The target is a bacterial DUF1330 domain-containing protein.

Target sequence: MYLTLSDQAQSASIPPERLHAKVTSTVMGNLAANFVTVSRTSPGPTSVPVTSVLDNLVHDTGSAVLLIAFQLDAGKGEPEVRRYVEARAPALARHGGKVLLSGLTPRRDGWQYDGFELVQFPAPDTIRTLMGDPEYRTPSIQELSKIFTGSFAMLHVAVS

Starting binder: MKEMTVKELKEFLDENVEDEYKEAVDDFFDNGFSGLKDGDTVLAFEFAVSYEPDGTTWVALDMLVKDEETGEVDEYYAEYPIKKEKKQ

Modelled complex:
């Protein structure tokens, strides 16, 4: 499975895509892209291979999705990322959100992250209600302190 | 989490968030966090942006911070509304 960030929409592609989305805003981090693609095979040399931690990539067209790329603390991996995903899931679900994909990635030129997450929300304003909920916020920040270096990139995307 | 001081986190956010959110970062560190000291240790942070139906952009910052004098760890949370302004 592969993650691709690109300036151009995926051309008439041979690889079956699992998600194709347009970047609607860049929030933070050094990721300049107009499109995000998840596919079963590599569409090109700039693609990043993904080892899935959670794979529930079933989505509605036009869904509000947040891409978060992260760096892990030394010695952290799949078990810690899975725990983080699981710890947030009940509160995220109460607000109508869900994790579509959580995966680990190798670092390479143009991709300095150890993984990423795609989180779906029913609307872009759901993120405010989620962050305003201490039952989400407090456990989330406590788990973050244990597993991530704090180096993040964040993009809002719209599924095509 | 890579530990940063409160001052270093502000510098990190100033360097890494897009320009349109920087007024929120300034407000958080100037007004949003009572009793926070530049030398205290940030154990984690979460930065978030939400787009309201009325065109307001809401920015939020959550942090877990250790007071270096007492060793106490507390959560700090602030929000800032960026209102869409129109020029005539």
């Amino acid at each position: 499975m592969y993650l691709t960030l690109s300036d151009q929409a995926q051309s008439a592609s041979i690889p079956p895509e699992r998600l194709h989305a347009k970047v609607t805003s860049t929030v933070m981090g050094n990721l300049a892209a107009n499109f995000v693609t998840v596919s079963r095979t590599s569409p090109g040399p700039t693609s990043v291979p993904v080892t899935s931690v959670l794979d529930n990539l079933v989505h509605d067209t036009g869904s509000a999705v947040l891409l978060i790329a992260f760096q892990l603390d030394a010695g952290k991996g799949e078990p810690e990322v899975r725990r983080y995903v699981e710890a947030r899931a009940p509160a995220l679900a109460r607000h109508g959100g869900k994790v579509l994909l959580s995966g680990l990635t190798p670092r390479r030129d143009g991709w300095q992250y150890d993984g990423f997450e795609l989180v779906q929300f029913p609307a872009p304003d759901t993120i405010r209600t989620l962050m305003g909920d201490p039952e989400y916020r407090t456990p989330s920040i406590q788990e973050l302190s244990k597993i991530f270096t704090g180096s993040f990139a964040m993009l809002h995307v719209a599924v095509s | 989490m890579k530990e940063m001081t409160v001052k270093e986190l502000k510098e990190f956010l100033d360097e890494n968030v897009e320009d349109e959110y920087k007024e929120a970062v300034d407000d958080f560190f100037d007004n949003g966090f009572s009793g926070l000291k530049d030398g205290d240790t940030v154990l984690a942070f979460e930065f978030a942006v939400s787009y309201e139906p009325d065109g307001t952009t809401w920015v939020a910052l959550d942090m877990l911070v250790k007071d270096e004098e007492t060793g106490e760890v507390d959560e700090y949370y602030a929000e800032y509304p960026i209102k869409k302004e129109k020029k005539q």

Every structure and outcome here is a model's prediction, untested by experiment.

Is S50V/E52F something I'd regret ordering? The binder's Ser50 hydrogen-bonds to the target backbone at Pro124, Asp125 and Arg128, while its Glu52 forms a salt bridge with that arginine. I probably would, as predicted binding gets worse. Val50 and Phe52 still touch this helix, but neither side chain can make those polar bonds, which may explain the loss.

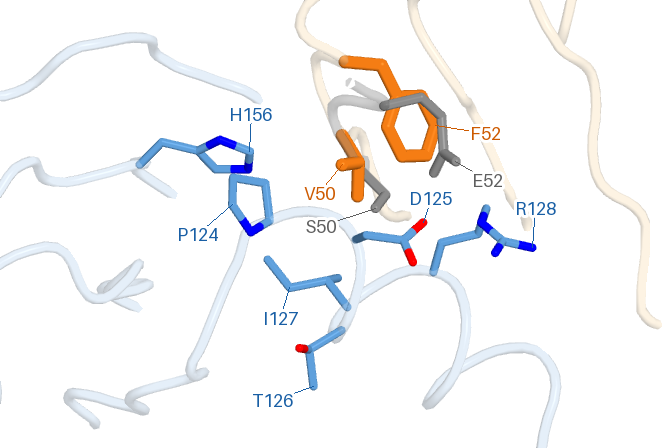
S50V/E52F near target Pro124, Asp125 and Arg128, with old side chains gray, new ones orange and target residues blue. Throughout, dashed lines are the polar contacts of just the one model drawn; only those that persist from model to model count as bonds in the text.

What does K2L/E18A/E46M do to affinity? In the binder, Lys2 grazes target Thr149, Glu18 lies against target Thr26 and Val27, and Glu46, on the first strand, meets target Met131 and Leu144 and hydrogen-bonds to Ser140. Predicted affinity rises, and this design becomes the baseline. Leu2 makes little contact, Ala18 keeps a backbone bond to Val27, and Met46 reaches target Arg137 and Ile141 as well. Removing a charge from greasy surroundings plausibly helps, though the three substitutions share the credit.

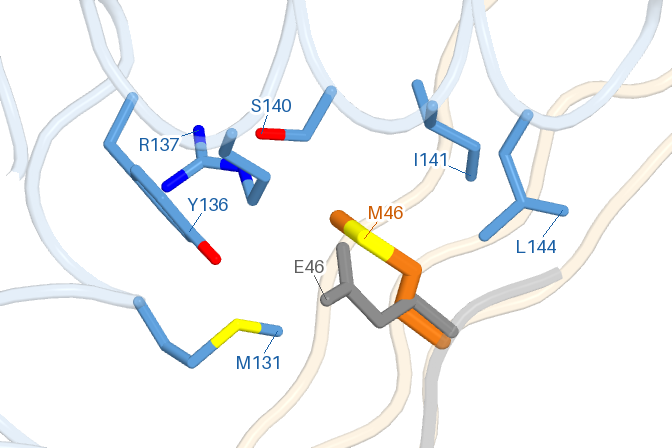
E46M among target Met131, Arg137, Ser140, Ile141 and Leu144.

What happens when the binder carries L13F/F45L/L64I? Its Leu13 brushes target Met28, Phe45 rests on target Met28 and Phe152, and Leu64 on target Ile141. Modelled binding deteriorates. Phe13 and Ile64 both add contact, but Leu45 loses the ring's two partners, suggesting that this spot needs an aromatic side chain's reach.

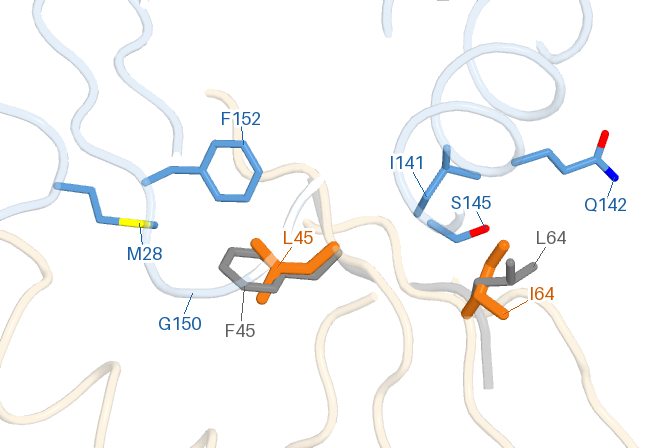
F45L/L64I with target Met28, Ile141, Gln142 and Phe152.

Does E52H/W58A enhance affinity over the baseline? Binder Glu52 pairs with target Arg128, and Trp58, on the second strand, covers that arginine and target Met131. No, computed affinity is diminished. Both replacements still touch Arg128, but the salt bridge and the broad ring are gone, and the ring may be hard for a methyl group to replace.

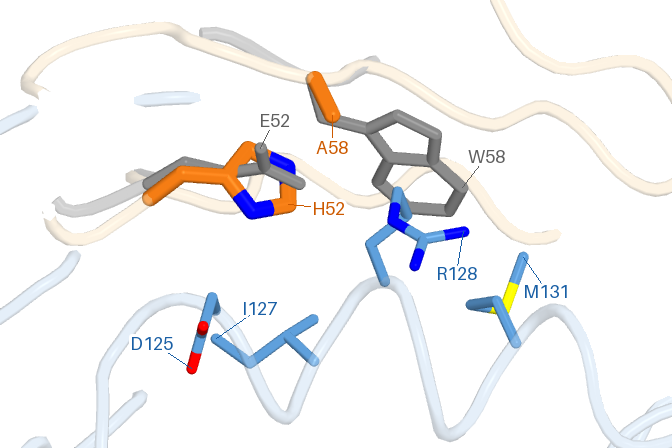
E52H/W58A beside target Arg128 and Met131.

Would I regret ordering L64Q/E75N? Binder Leu64 leans on target Ile141, while Glu75, on the third strand, forms a salt bridge with target Arg137 and a hydrogen bond with Thr138. Probably, since binding is predicted to weaken. Gln64 stays against Ile141, but the shorter, neutral Asn75 makes neither polar link, a likely cost.

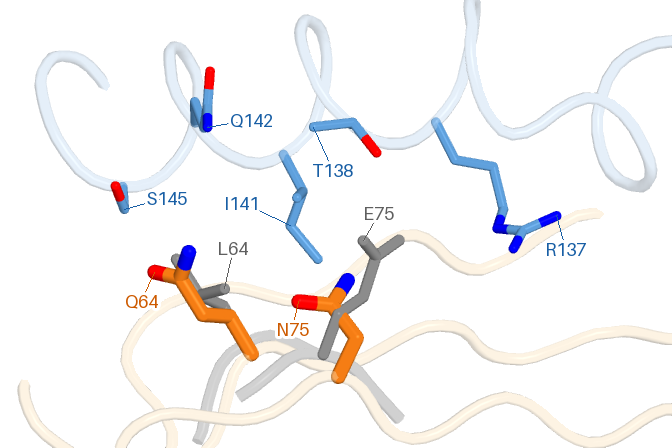
L64Q/E75N facing target Arg137, Thr138 and Ile141.

What does A18S/Y77F do to affinity? The binder's loop residue Ala18 bonds backbone to backbone with target Val27, and its Tyr77 sits against target Met131 and Arg137. Predicted affinity holds steady, so the baseline stays. Ser18 adds a hydrogen bond to the target backbone at Thr26, and Phe77 keeps both neighbours, hinting that the ring matters more than its hydroxyl.

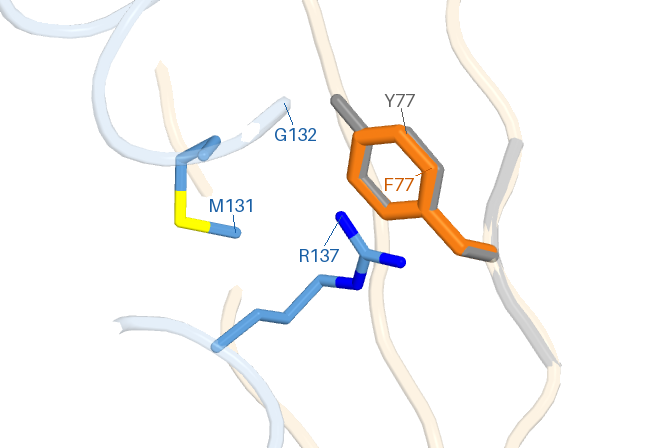
Y77F next to target Met131, Gly132 and Arg137.

How does binding respond to M46N/E52V? Binder Met46 nestles among target Met131, Arg137, Ser140, Ile141 and Leu144, and binder Glu52 pairs with target Arg128. Binding is expected to stay level. Asn46 retains only Met131 and Leu144, and Val52 hardly reaches the target. The lost contacts don't explain the tie, but it suggests that neither the methionine nor this salt bridge is essential.

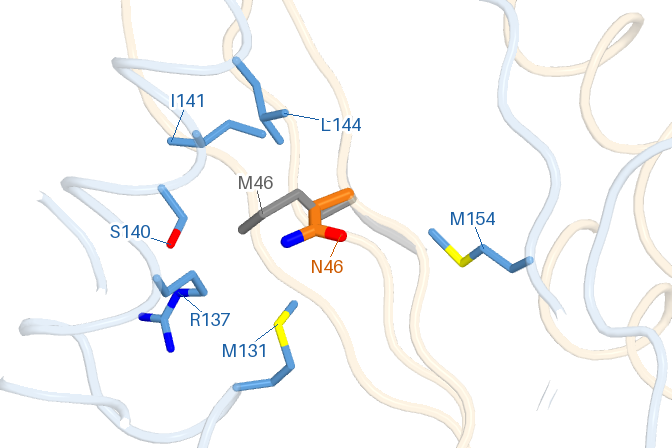
M46N with target Met131, Ile141 and Leu144.

Does F45Y/M63L beat the baseline's affinity? Binder Phe45 lies on target Met28 and Phe152, while binder Met63 only skims target Ile141. Yes, predicted affinity is enhanced, and both substitutions are carried forward. Tyr45 keeps the ring's contacts and adds a hydrogen bond to the backbone of target Gly150. That is an appealing explanation, although Leu63, still peripheral, could contribute through the binder's own packing.

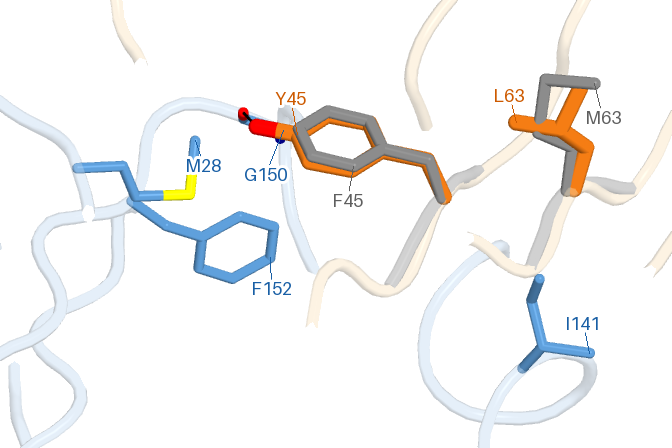
F45Y/M63L near target Met28, Ile141, Gly150 and Phe152.

Is V49T/A60I/E68V an order I'd regret? Binder Val49 touches target Val27 and bonds through its backbone to target His156, while binder Ala60 and Glu68 have no lasting contact. Not really; predicted binding is unchanged. Thr49 hydrogen-bonds to His156 but leaves Val27, Ile60 reaches target Arg128 and Met131, and Val68 stays clear. Gains and losses may cancel.

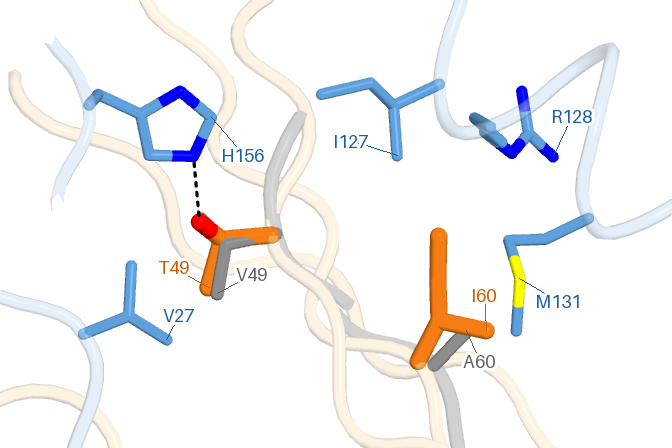
V49T/A60I with target Val27, Arg128, Met131 and His156.

What does A44I/S50Y/P53K do to affinity? Binder Ala44 fits against target Ile141 and Ser145, Ser50 bonds to the target backbone, and Pro53 rests on target Asp125. Computed affinity falls sharply. Ile44 and Lys53 make little or no contact, Tyr50 loses the serine's bonds, and binder Tyr45 slips off target Met28. Bulkier side chains may be prying the surfaces apart.

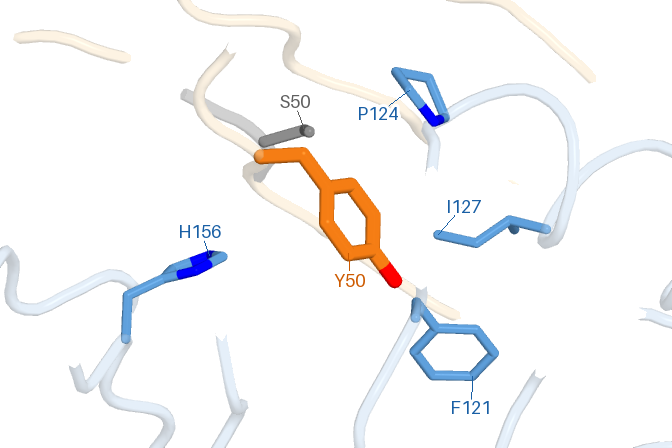
S50Y near target Pro124, Ile127 and His156, with the old binder laid onto the new pose.

What happens to binding with V49T/Y51E? Binder Val49 meets target Val27 and His156, and binder Tyr51 lies against that histidine and hydrogen-bonds to target Ser25. Modelled binding stays level. Glu51 gives up the tyrosine's contacts, while Thr49 adds a side-chain bond to His156. Either that compensates, or Tyr51 contributes little.

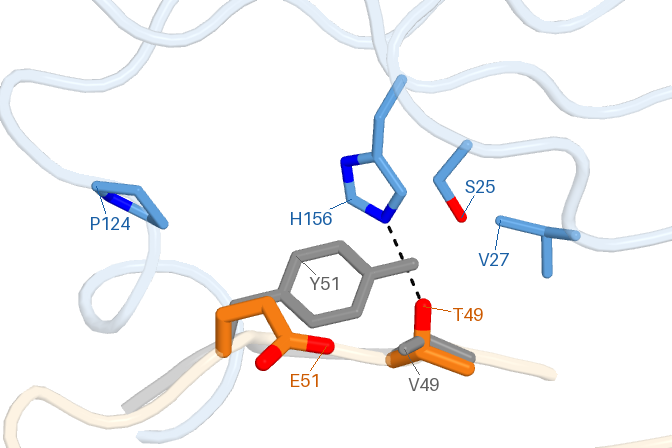
V49T/Y51E beside target Ser25, Val27 and His156.

Does D62Y/L64M/E79F improve on the baseline? Binder Asp62 forms a salt bridge with target Arg137 and, like binder Leu64, touches target Ile141; binder Glu79 grazes target Arg128. No, predicted affinity is greatly diminished. Tyr62 meets Arg137 without a complementary charge, Met64 shifts to target Gln142, and Phe79 finds no steady partner. Losing the salt bridge and the cover over Ile141 together is a plausible cause.

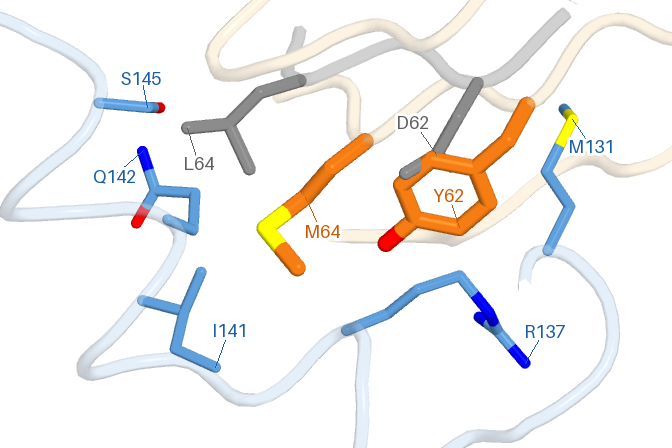
D62Y/L64M facing target Arg137, Ile141 and Gln142.

Would I be sorry to order L43K/E52Q/L63Y? Binder Leu43 and Leu63 just brush target Ser145 and Ile141, respectively, and binder Glu52 now sits near the like-charged target Asp125. Probably; computed binding worsens. Gln52 touches Asp125 without the repulsion, and the other two remain marginal. These contacts don't account for the decline.

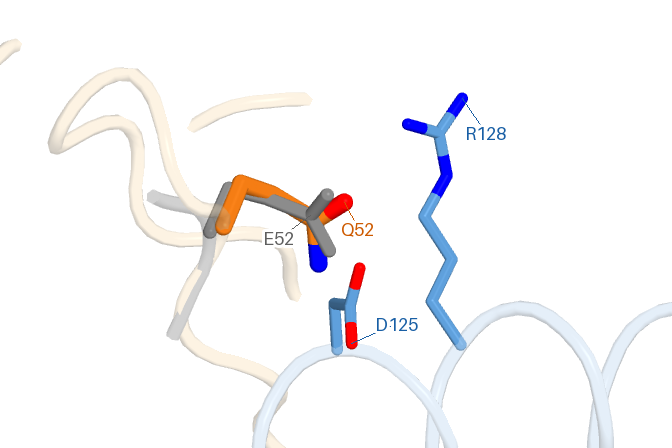
E52Q near target Asp125 and Arg128.

How does L13T/M46S/Y77H affect affinity? Binder Leu13 skims target Met28, while binder Met46 and Tyr77 both press against the target patch around Met131 and Arg137. It lowers predicted affinity. All three replacements make scant contact at most, and binder Glu75 loses its salt bridge. Since Asn46 is tolerated, the trouble may be serine's still smaller size or the loss of several hydrophobic side chains at once.

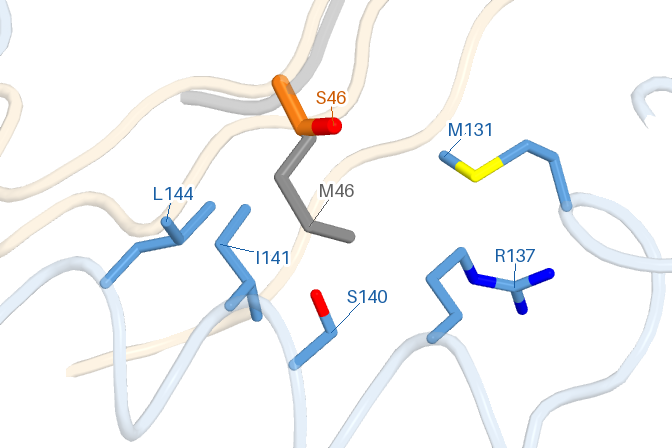
M46S among target Met131, Arg137, Ile141 and Leu144.

What happens when the binder carries just V49T/A60I? Its Val49 contacts target Val27 and His156, and its Ala60 has no steady partner. Binding is predicted to stay level. Thr49 again trades Val27 for a side-chain bond to His156, and Ile60 meets target Arg128 and Met131. The matching outcome with and without E68V suggests that this loop substitution matters little.

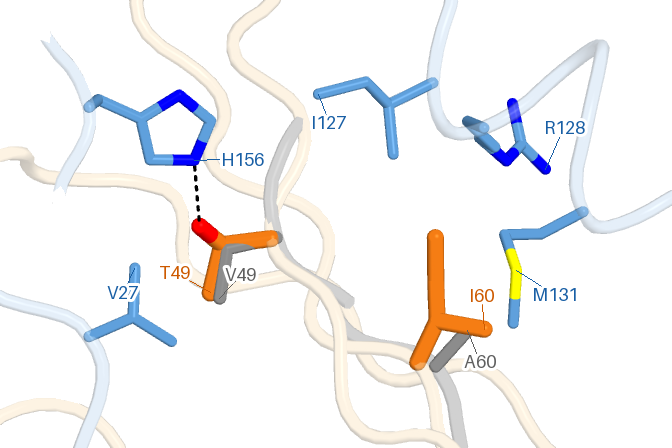
V49T/A60I alongside target Val27, Arg128, Met131 and His156.

Does A48V/E75Y show enhanced affinity over the baseline? Binder Ala48 touches target Met131, and binder Glu75 bonds with target Arg137 and Thr138. No, modelled affinity is diminished. Val48 adds target Ile127, and Tyr75 lies on target Thr138 and Ile141 and hydrogen-bonds to Gln142. As with Asn75, however, the salt bridge disappears, and the new contacts apparently fail to replace it.

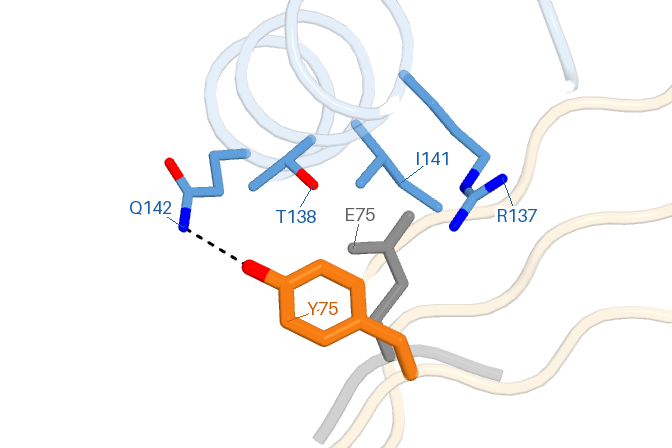
E75Y with target Arg137, Thr138, Ile141 and Gln142.

The best design overall carries K2L/E18A/F45Y/E46M/M63L and is predicted to bind better than the start, with a confidently modelled interface.

Final binder: MLEMTVKELKEFLDENVADEYKEAVDDFFDNGFSGLKDGDTVLAYMFAVSYEPDGTTWVALDLLVKDEETGEVDEYYAEYPIKKEKKQ

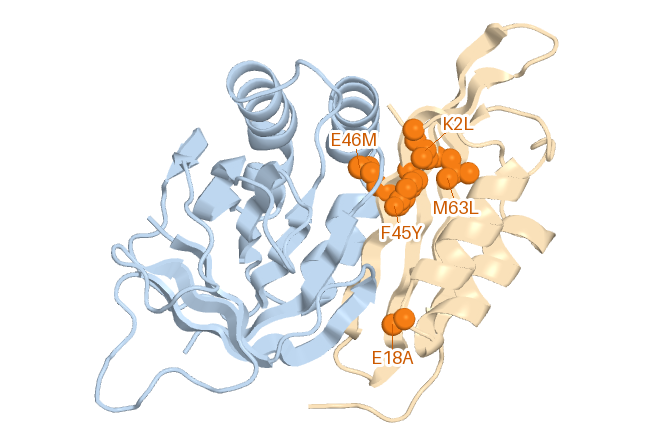
The final complex, with the target pale blue, the binder pale orange and side chains that differ from the start as orange spheres.

The predictions favor an interface built on the binder's first strand. Position 45 suits tyrosine, whose ring meets target Met28 and Phe152 while its hydroxyl reaches the Gly150 backbone. Position 46 seems to prefer an uncharged side chain long enough to reach target Met131 and Leu144. Small residues look safest at 44 and 50, with Ser50 bonding to the target backbone. On the binder's other strands, the predictions favor acidic Asp62 and Glu75 around target Arg137, Leu64 against target Ile141, and large aromatic rings at 58 and 77 beside target Met131.

Because the substitutions come in groups, these preferences remain inferences. They argue against adding bulk at 44 and 50, shrinking the rings at 45 and 58, or removing the acids facing Arg137, even when the replacement brings new contacts.